# Designing a minibinder against an S-protein homolog

The target is an S-protein homolog from Brassicales.

Target sequence: SILLLRRFNVEISNGLEGNKILQVTCSEKGVSTGVQFLDFNSSFLVKFRIYPKTLIWCNLWKGPNCVHHVKFNAFVGNEKFIHDVCGSRKPDVCFWQAREDGVYVRNNPTGAFKFMYKWDIN

Starting binder sequence: MVRVLYSVKFRQRGKRVKIILYEVTEDVGGRDEKIYFVVVLYIEKRTVEWHRFDTLKEARRFIEEVKAQN

A model of the two together, with the target as the first chain:
């Protein structure tokens, strides 16, 4: 595959209103980034190389007592995911943004954000 | 199964750096296991790098190279 060992990134951005904190953890096969606390308008970057079974999932929380939550596949190591979700391989990132109504992903070629996941109640 | 083998924190060119070395044991079916190693670099709490290696020797060499970059 043309993707094998290519460098790639997942970026999680806090687009919440009112200086709210976003809590983020991303994982692959039991290896975790640990818990990250993102201030208003900041982001968290995970850098890696693509392997055939690469699957990175992230958990995001917002609100008092982490009451709002979403879990989703932030990156899957194949061309279909990159094109369908992130839009393109360039820039080498799948850019996600947490907003008040849910989690969005940027379409790399256009810069437009697409609504992907609704916040759940814990 | 994931096991921490090594962890260190230091400053490099004014940046806070943390390194964790994991041993990953993965079941590949039929009672077989695959073992590989992941070095996780935390840089200033905003960037995390995942580096995978087939052998512990390669992972340890990488860690020493990172530590020597000053």
């Amino acid at each position: 595959s043309i993707l094998l060992l290519r460098r790639f990134n997942v970026e999680i951005s806090n687009g919440l209103e009112g200086n709210k904190i976003l809590q983020v953890t991303c994982s692959e096969k039991g290896v975790s980034t640990g818990v990250q606390f993102l201030d208003f308008n900041s982001s968290f970057l995970v850098k890696f190389r693509i392997y055939p079974k690469t699957l990175i999932w992230c958990n995001l929380w917002k609100g008092p007592n982490c009451v709002h939550h979403v879990k989703f596949n932030a990156f899957v190591g194949n061309e279909k995911f990159i094109h369908d979700v992130c839009g393109s391989r360039k820039p080498d990132v799948c850019f996600w943004q947490a907003r008040e109504d849910g989690v969005y992903v940027r379409n790399n070629p256009t810069g437009a954000f697409k609504f992907m996941y609704k916040w759940d109640i814990n | 199964m994931v096991r921490v083998l090594y962890s260190v924190k230091f400053r490099q060119r004014g940046k806070r750096v943390k390194i964790i070395l994991y041993e990953v044991t993965e079941d590949v079916g039929g009672r077989d296991e695959k073992i590989y190693f992941v070095v996780v670099l935390y840089i200033e709490k905003r960037t995390v790098e995942w580096h995978r290696f087939d052998t512990l020797k390669e992972a340890r060499r990488f860690i020493e190279e990172v530590k020597a970059q000053n």

All structures and binding effects described here are inferred by computation rather than measured.

## Step 1: R46H

The binder's loop residue Arg46 touches the target's Leu38, forms a salt bridge with Asp39 and pairs its backbone with Leu45. What does R46H do?

Result: The variant outperforms the starting design in silico, and R46H is carried forward. His46 loses the salt bridge but keeps the other contacts, adding a hydrogen bond to target Gln36 and contact with Phe44. A compact ring probably suits this partly hydrophobic patch better than a long, charged chain.

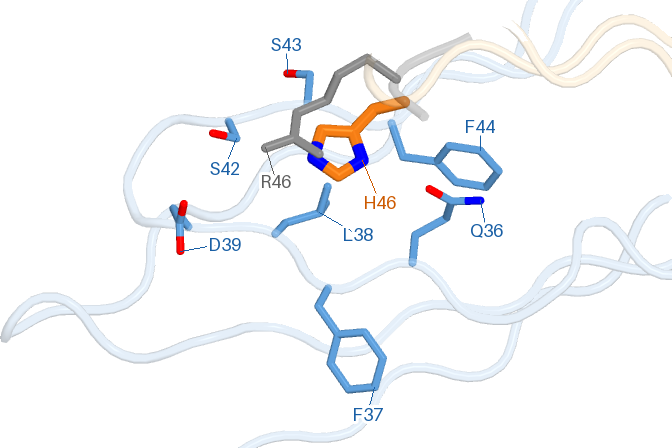
R46H near target Gln36, Leu38, Asp39 and Phe44, with the old side chain gray, the new one orange and target residues blue. The close-ups each come from a single predicted structure, whose polar contacts are dashed; the text follows the consensus of the predictions, so the two can differ.

## Step 2: Y36F

Tyr36, on binder strand 3, only grazes the target's Lys29. Does removing its hydroxyl with Y36F matter?

Result: Predicted binding matches that of the best design so far, so Tyr36 stays. Phe36 rests against Lys29, while binder His46 loses its hydrogen bond to target Gln36. These changes may offset each other.

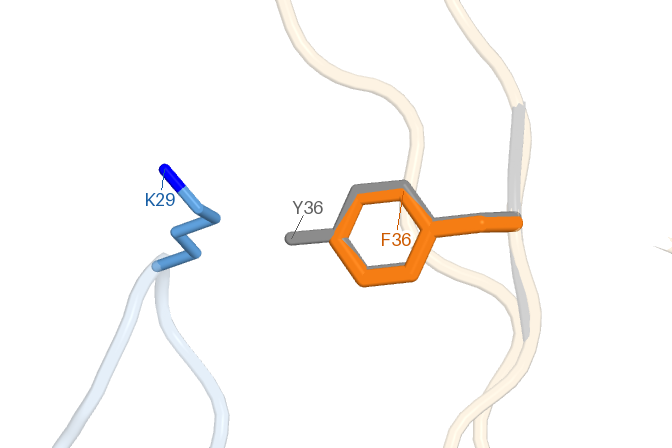
Y36F beside target Lys29.

## Step 3: W50L

Trp50, on binder strand 4, contacts the target's Ser27, Glu28, Val31, Thr33, Val46, Phe48 and Ile56, and its backbone bonds to that of Lys47. How does W50L fare?

Result: It is predicted to bind better, and W50L joins R46H in the best design so far. Leu50 retains the backbone bond but packs only against Val46 and Phe48. Contacts alone do not explain the gain, though leucine may fit these hydrophobic residues without crowding polar neighbors.

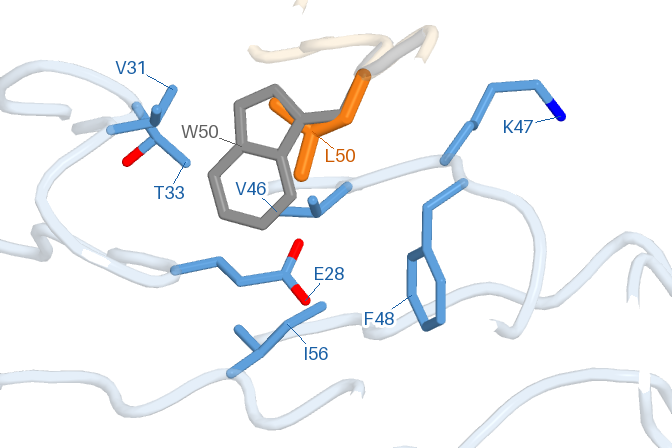
W50L among target Val31, Val46, Phe48 and Ile56.

## Step 4: Y42F

On binder strand 3, Tyr42 hydrogen-bonds to the backbone of target Ser32 and lies against Thr33. What follows from Y42F?

Result: The prediction hardly moves, and Tyr42 is retained. Phe42 loses the hydrogen bond but still meets Thr33, suggesting that the hydroxyl contributes little.

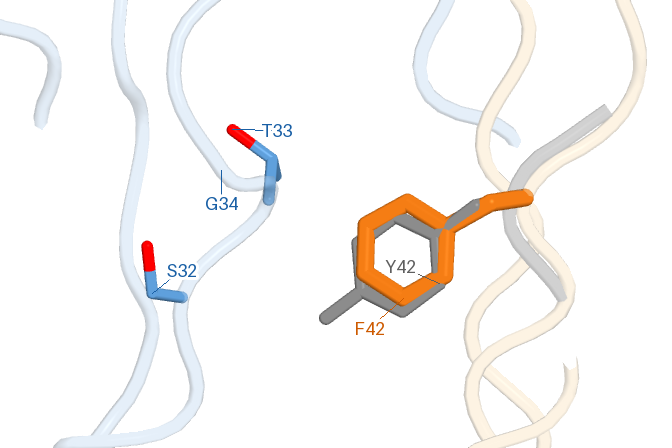
Y42F beside target Ser32, Thr33 and Gly34.

## Step 5: L50R

Binder Leu50 sits against the target's Val46 and Phe48, with a backbone bond to Lys47. What happens with L50R?

Result: The variant is predicted to bind far worse, so Leu50 stays. It cannot be placed reliably on the target, leaving its contacts unknown. Pushing a charge into a hydrophobic site is a likely cause.

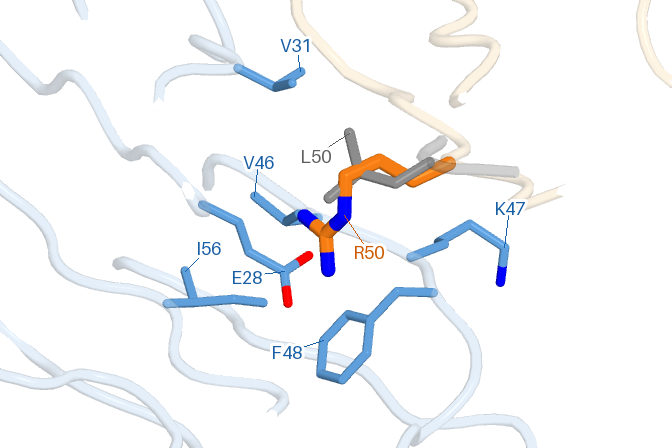
L50R overlaid on the earlier design's pose, near target Glu28, Val46, Phe48 and Ile56.

## Step 6: R52K

Arg52, on binder strand 4, leans on the target's Tyr51. How does R52K compare?

Result: The two perform about equally in silico, and Arg52 remains. Lys52 keeps the Tyr51 contact and adds a backbone hydrogen bond to it, while binder Leu50 loses touch with target Phe48. Either long, positive side chain appears adequate.

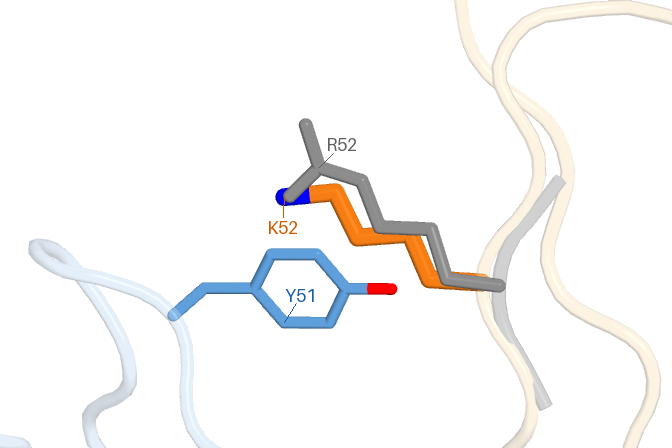
R52K beside target Tyr51.

## Step 7: H46E

Binder His46 hydrogen-bonds to the target's Gln36, touches Leu38 and Phe44, and pairs its backbone with Leu45. What is the effect of H46E?

Result: This replacement underperforms in silico and is dropped. Glu46 keeps only the backbone bond, although binder Thr47 gains contact with target Lys47. Losing the ring's packing and hydrogen bond probably accounts for the decline.

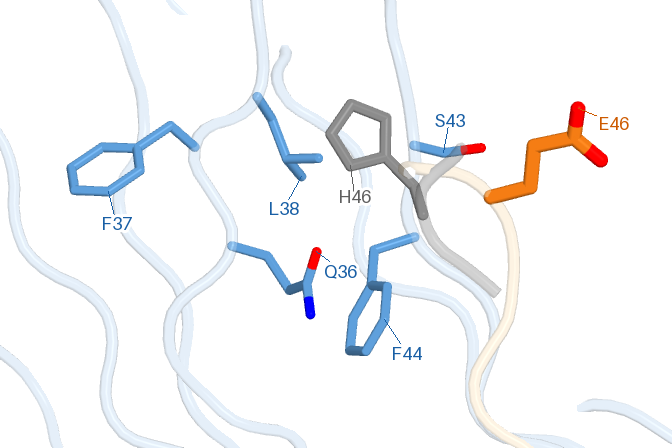
H46E near target Gln36, Leu38 and Phe44.

## Step 8: Y22H

Tyr22, on binder strand 2, rests on the target's Val31. Does Y22H alter predicted binding?

Result: There is no appreciable change, so Tyr22 is kept. His22 still touches Val31, which binder Val38 now also reaches, while binder Leu50 loses target Phe48. A smaller ring seems sufficient here.

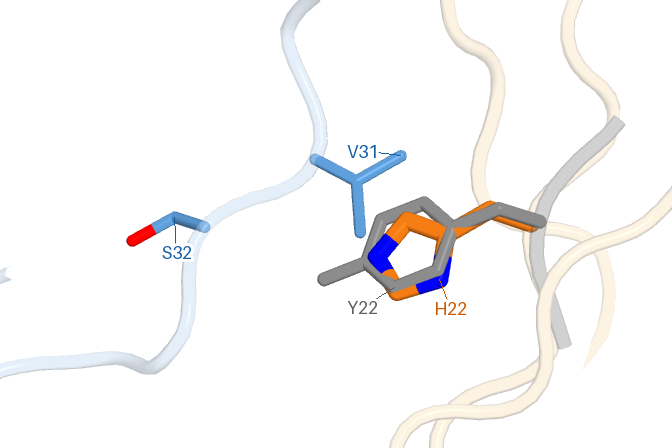
Y22H beside target Val31 and Ser32.

## Step 9: V48T

Val48, on binder strand 4, contacts the target's Thr33 and Phe44 and shares backbone hydrogen bonds with Leu45 and Lys47. What does V48T bring?

Result: It ties with the best design so far in silico, and Val48 stays. Thr48 preserves those contacts and adds a hydrogen bond to the backbone of Thr33. Threonine is shaped like valine, and the new bond may just repay the cost of taking its hydroxyl out of water.

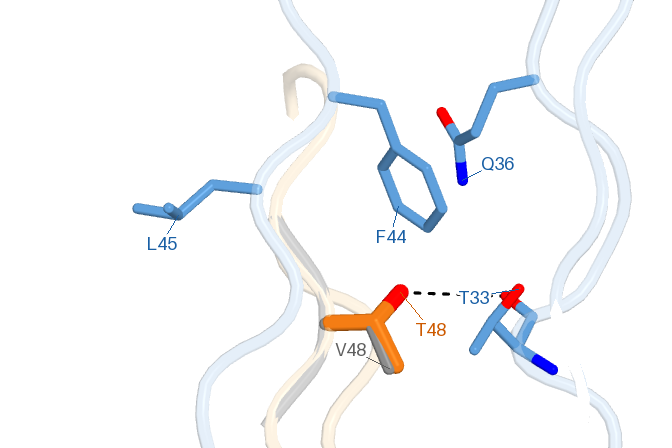
V48T near target Thr33, Phe44 and Leu45.

## Step 10: E49R

Glu49, on binder strand 4, lies alongside the target's Lys47. How does the charge reversal E49R fare?

Result: Predicted binding is worse, so Glu49 is retained. The new arginine still touches Lys47, which suggests that the penalty comes from putting like charges together.

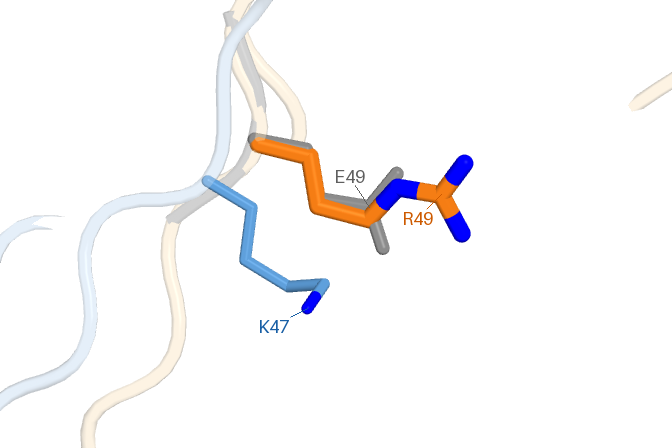
E49R beside target Lys47.

## Step 11: Y36E

Binder Tyr36 makes only glancing contact with the target's Lys29. What comes of Y36E?

Result: The computed outcome is about the same, and the replacement is not kept. Salt bridges form from binder Glu36 to target Lys29 and from binder Arg52 to target Glu28. However, the binder's Glu26 and Leu50 lose their packing against target Lys29 and Phe48, respectively. Gains and losses may cancel, or the bridges may simply be worth little.

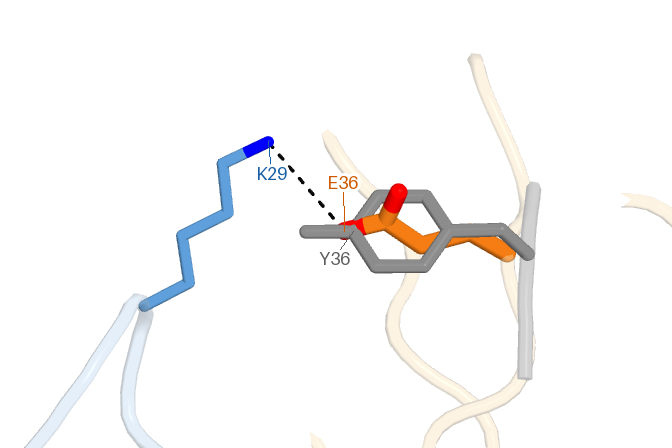
Y36E beside target Lys29.

## Step 12: R52E

Binder Arg52 contacts the target's Tyr51. What happens when R52E reverses its charge?

Result: The variant underperforms in silico, leaving Arg52 in place. Glu52 still touches Tyr51 but sits near target Glu28, where repulsion is likely. Binder Leu50 also loses target Phe48. The binder's Val38 and Thr47 gain contact with target Val31 and Lys47, respectively, and its Tyr42 bonds to the backbone of target Thr33, apparently without compensating.

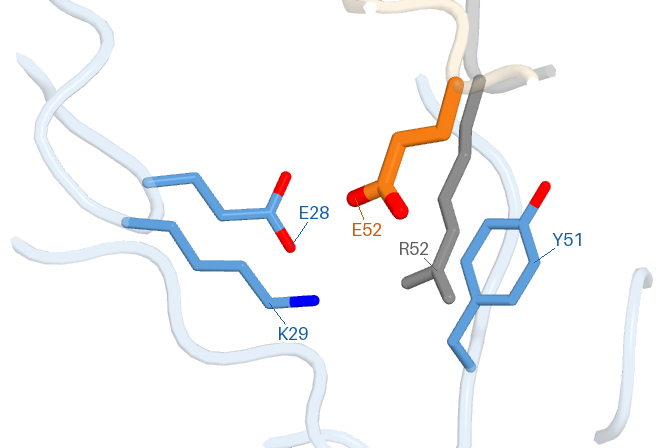
R52E near target Glu28, Lys29 and Tyr51.

## Step 13: Y22F

The ring of binder Tyr22 meets the target's Val31. How does Y22F compare?

Result: Predicted binding is essentially level, and Tyr22 remains. Phe22 maintains the contact, as histidine does, so the hydroxyl seems dispensable.

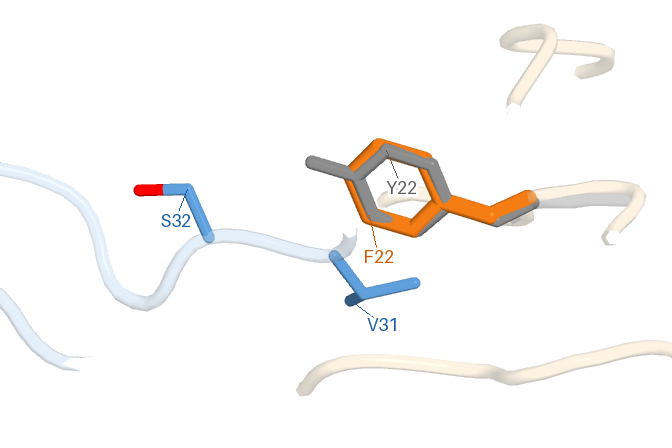
Y22F beside target Val31 and Ser32.

## Step 14: R52S

Binder Arg52 lies against the target's Tyr51. What does shortening it with R52S do?

Result: The design is predicted to bind worse and is set aside. Ser52 scarcely reaches Tyr51. The surrounding contacts shift as in step 12, and binder His46 also loses target Phe44. Together with the lysine and glutamate results, this suggests that the position prefers a long, positive side chain.

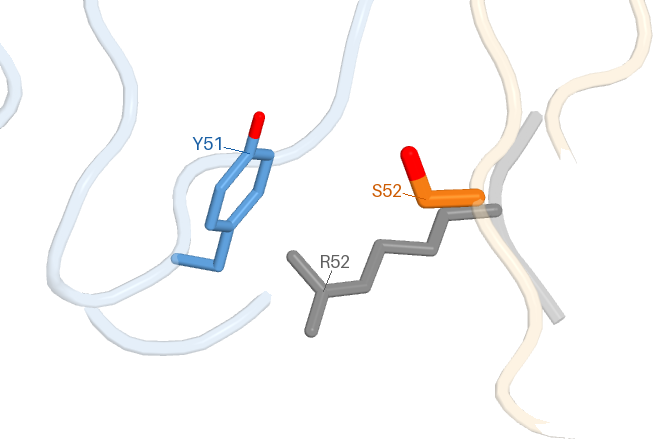
R52S beside target Tyr51.

## Step 15: V48E

Binder Val48 nestles against the target's Thr33 and Phe44 while its backbone pairs with Leu45 and Lys47. What is the effect of V48E?

Result: It underperforms by a wide margin in silico, so Val48 stays. No trustworthy bound arrangement emerges. Since threonine is tolerated, glutamate's extra length and charge probably disrupt a snug site.

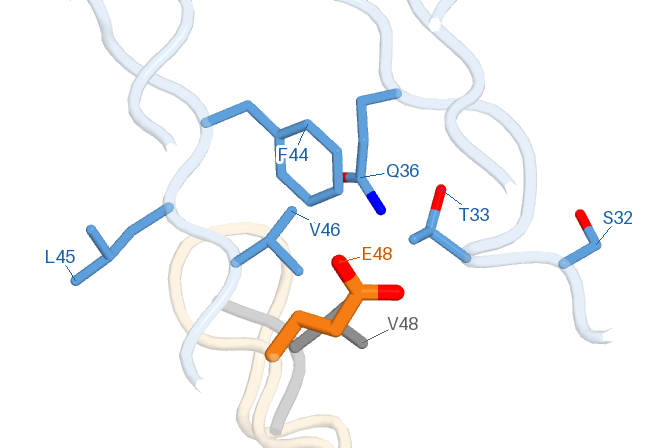
V48E overlaid on the earlier design's pose, near target Thr33, Phe44 and Leu45.

## Step 16: E49D

Binder Glu49 touches the target's Lys47. How does E49D fare?

Result: Predicted binding is about unchanged, and Glu49 is kept. Asp49 still meets Lys47 and forms a salt bridge with target Arg7, while binder Leu50 loses its packing against target Val46 and Phe48. Given the arginine result, charge seems to matter more here than length.

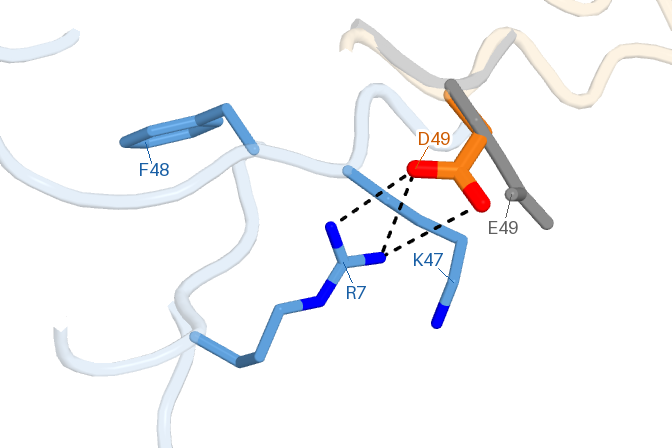
E49D near target Arg7, Lys47 and Phe48.

## What this target wants from a binder

The best design overall carries R46H and W50L. It is predicted to bind far better than the start, and its interface is modelled with confidence.

Final sequence: MVRVLYSVKFRQRGKRVKIILYEVTEDVGGRDEKIYFVVVLYIEKHTVELHRFDTLKEARRFIEEVKAQN

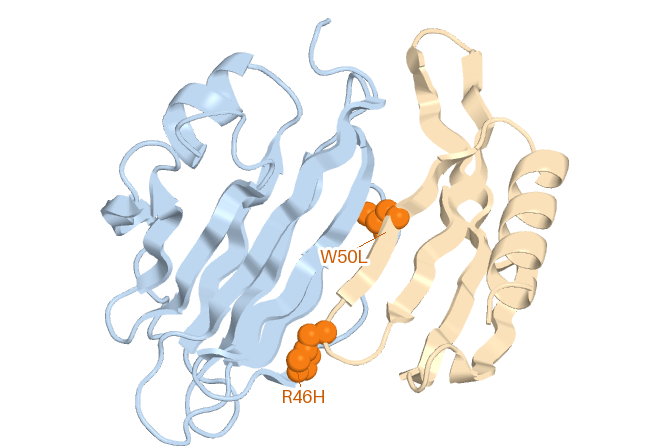
The final complex, with the target pale blue, the binder pale orange and the changed side chains, His46 and Leu50, as orange spheres.

The predictions favor a binder whose backbone at positions 46, 48 and 50 pairs with the target strand at Leu45 and Lys47. Of the side chains tried, histidine does best at 46, meeting target Gln36, Leu38 and Phe44. Position 48 suits a small, branched valine or threonine against target Thr33 and Phe44. At 50, leucine against target Val46 and Phe48 is preferred to the bulkier tryptophan.

Around this core, the predictions favor an acidic residue at 49, beside target Lys47, and arginine or lysine at 52, near target Tyr51 and Glu28. Binder positions 22, 36 and 42, which face the target loop from Lys29 to Thr33, tolerate the replacements tried without gaining from them.

The largest predicted penalties come from the charged glutamate at 48 and arginine at 50. Glutamate at 46, arginine at 49, and glutamate or serine at 52 are also disfavored. An extra hydrogen bond or salt bridge does not by itself ensure better predicted binding.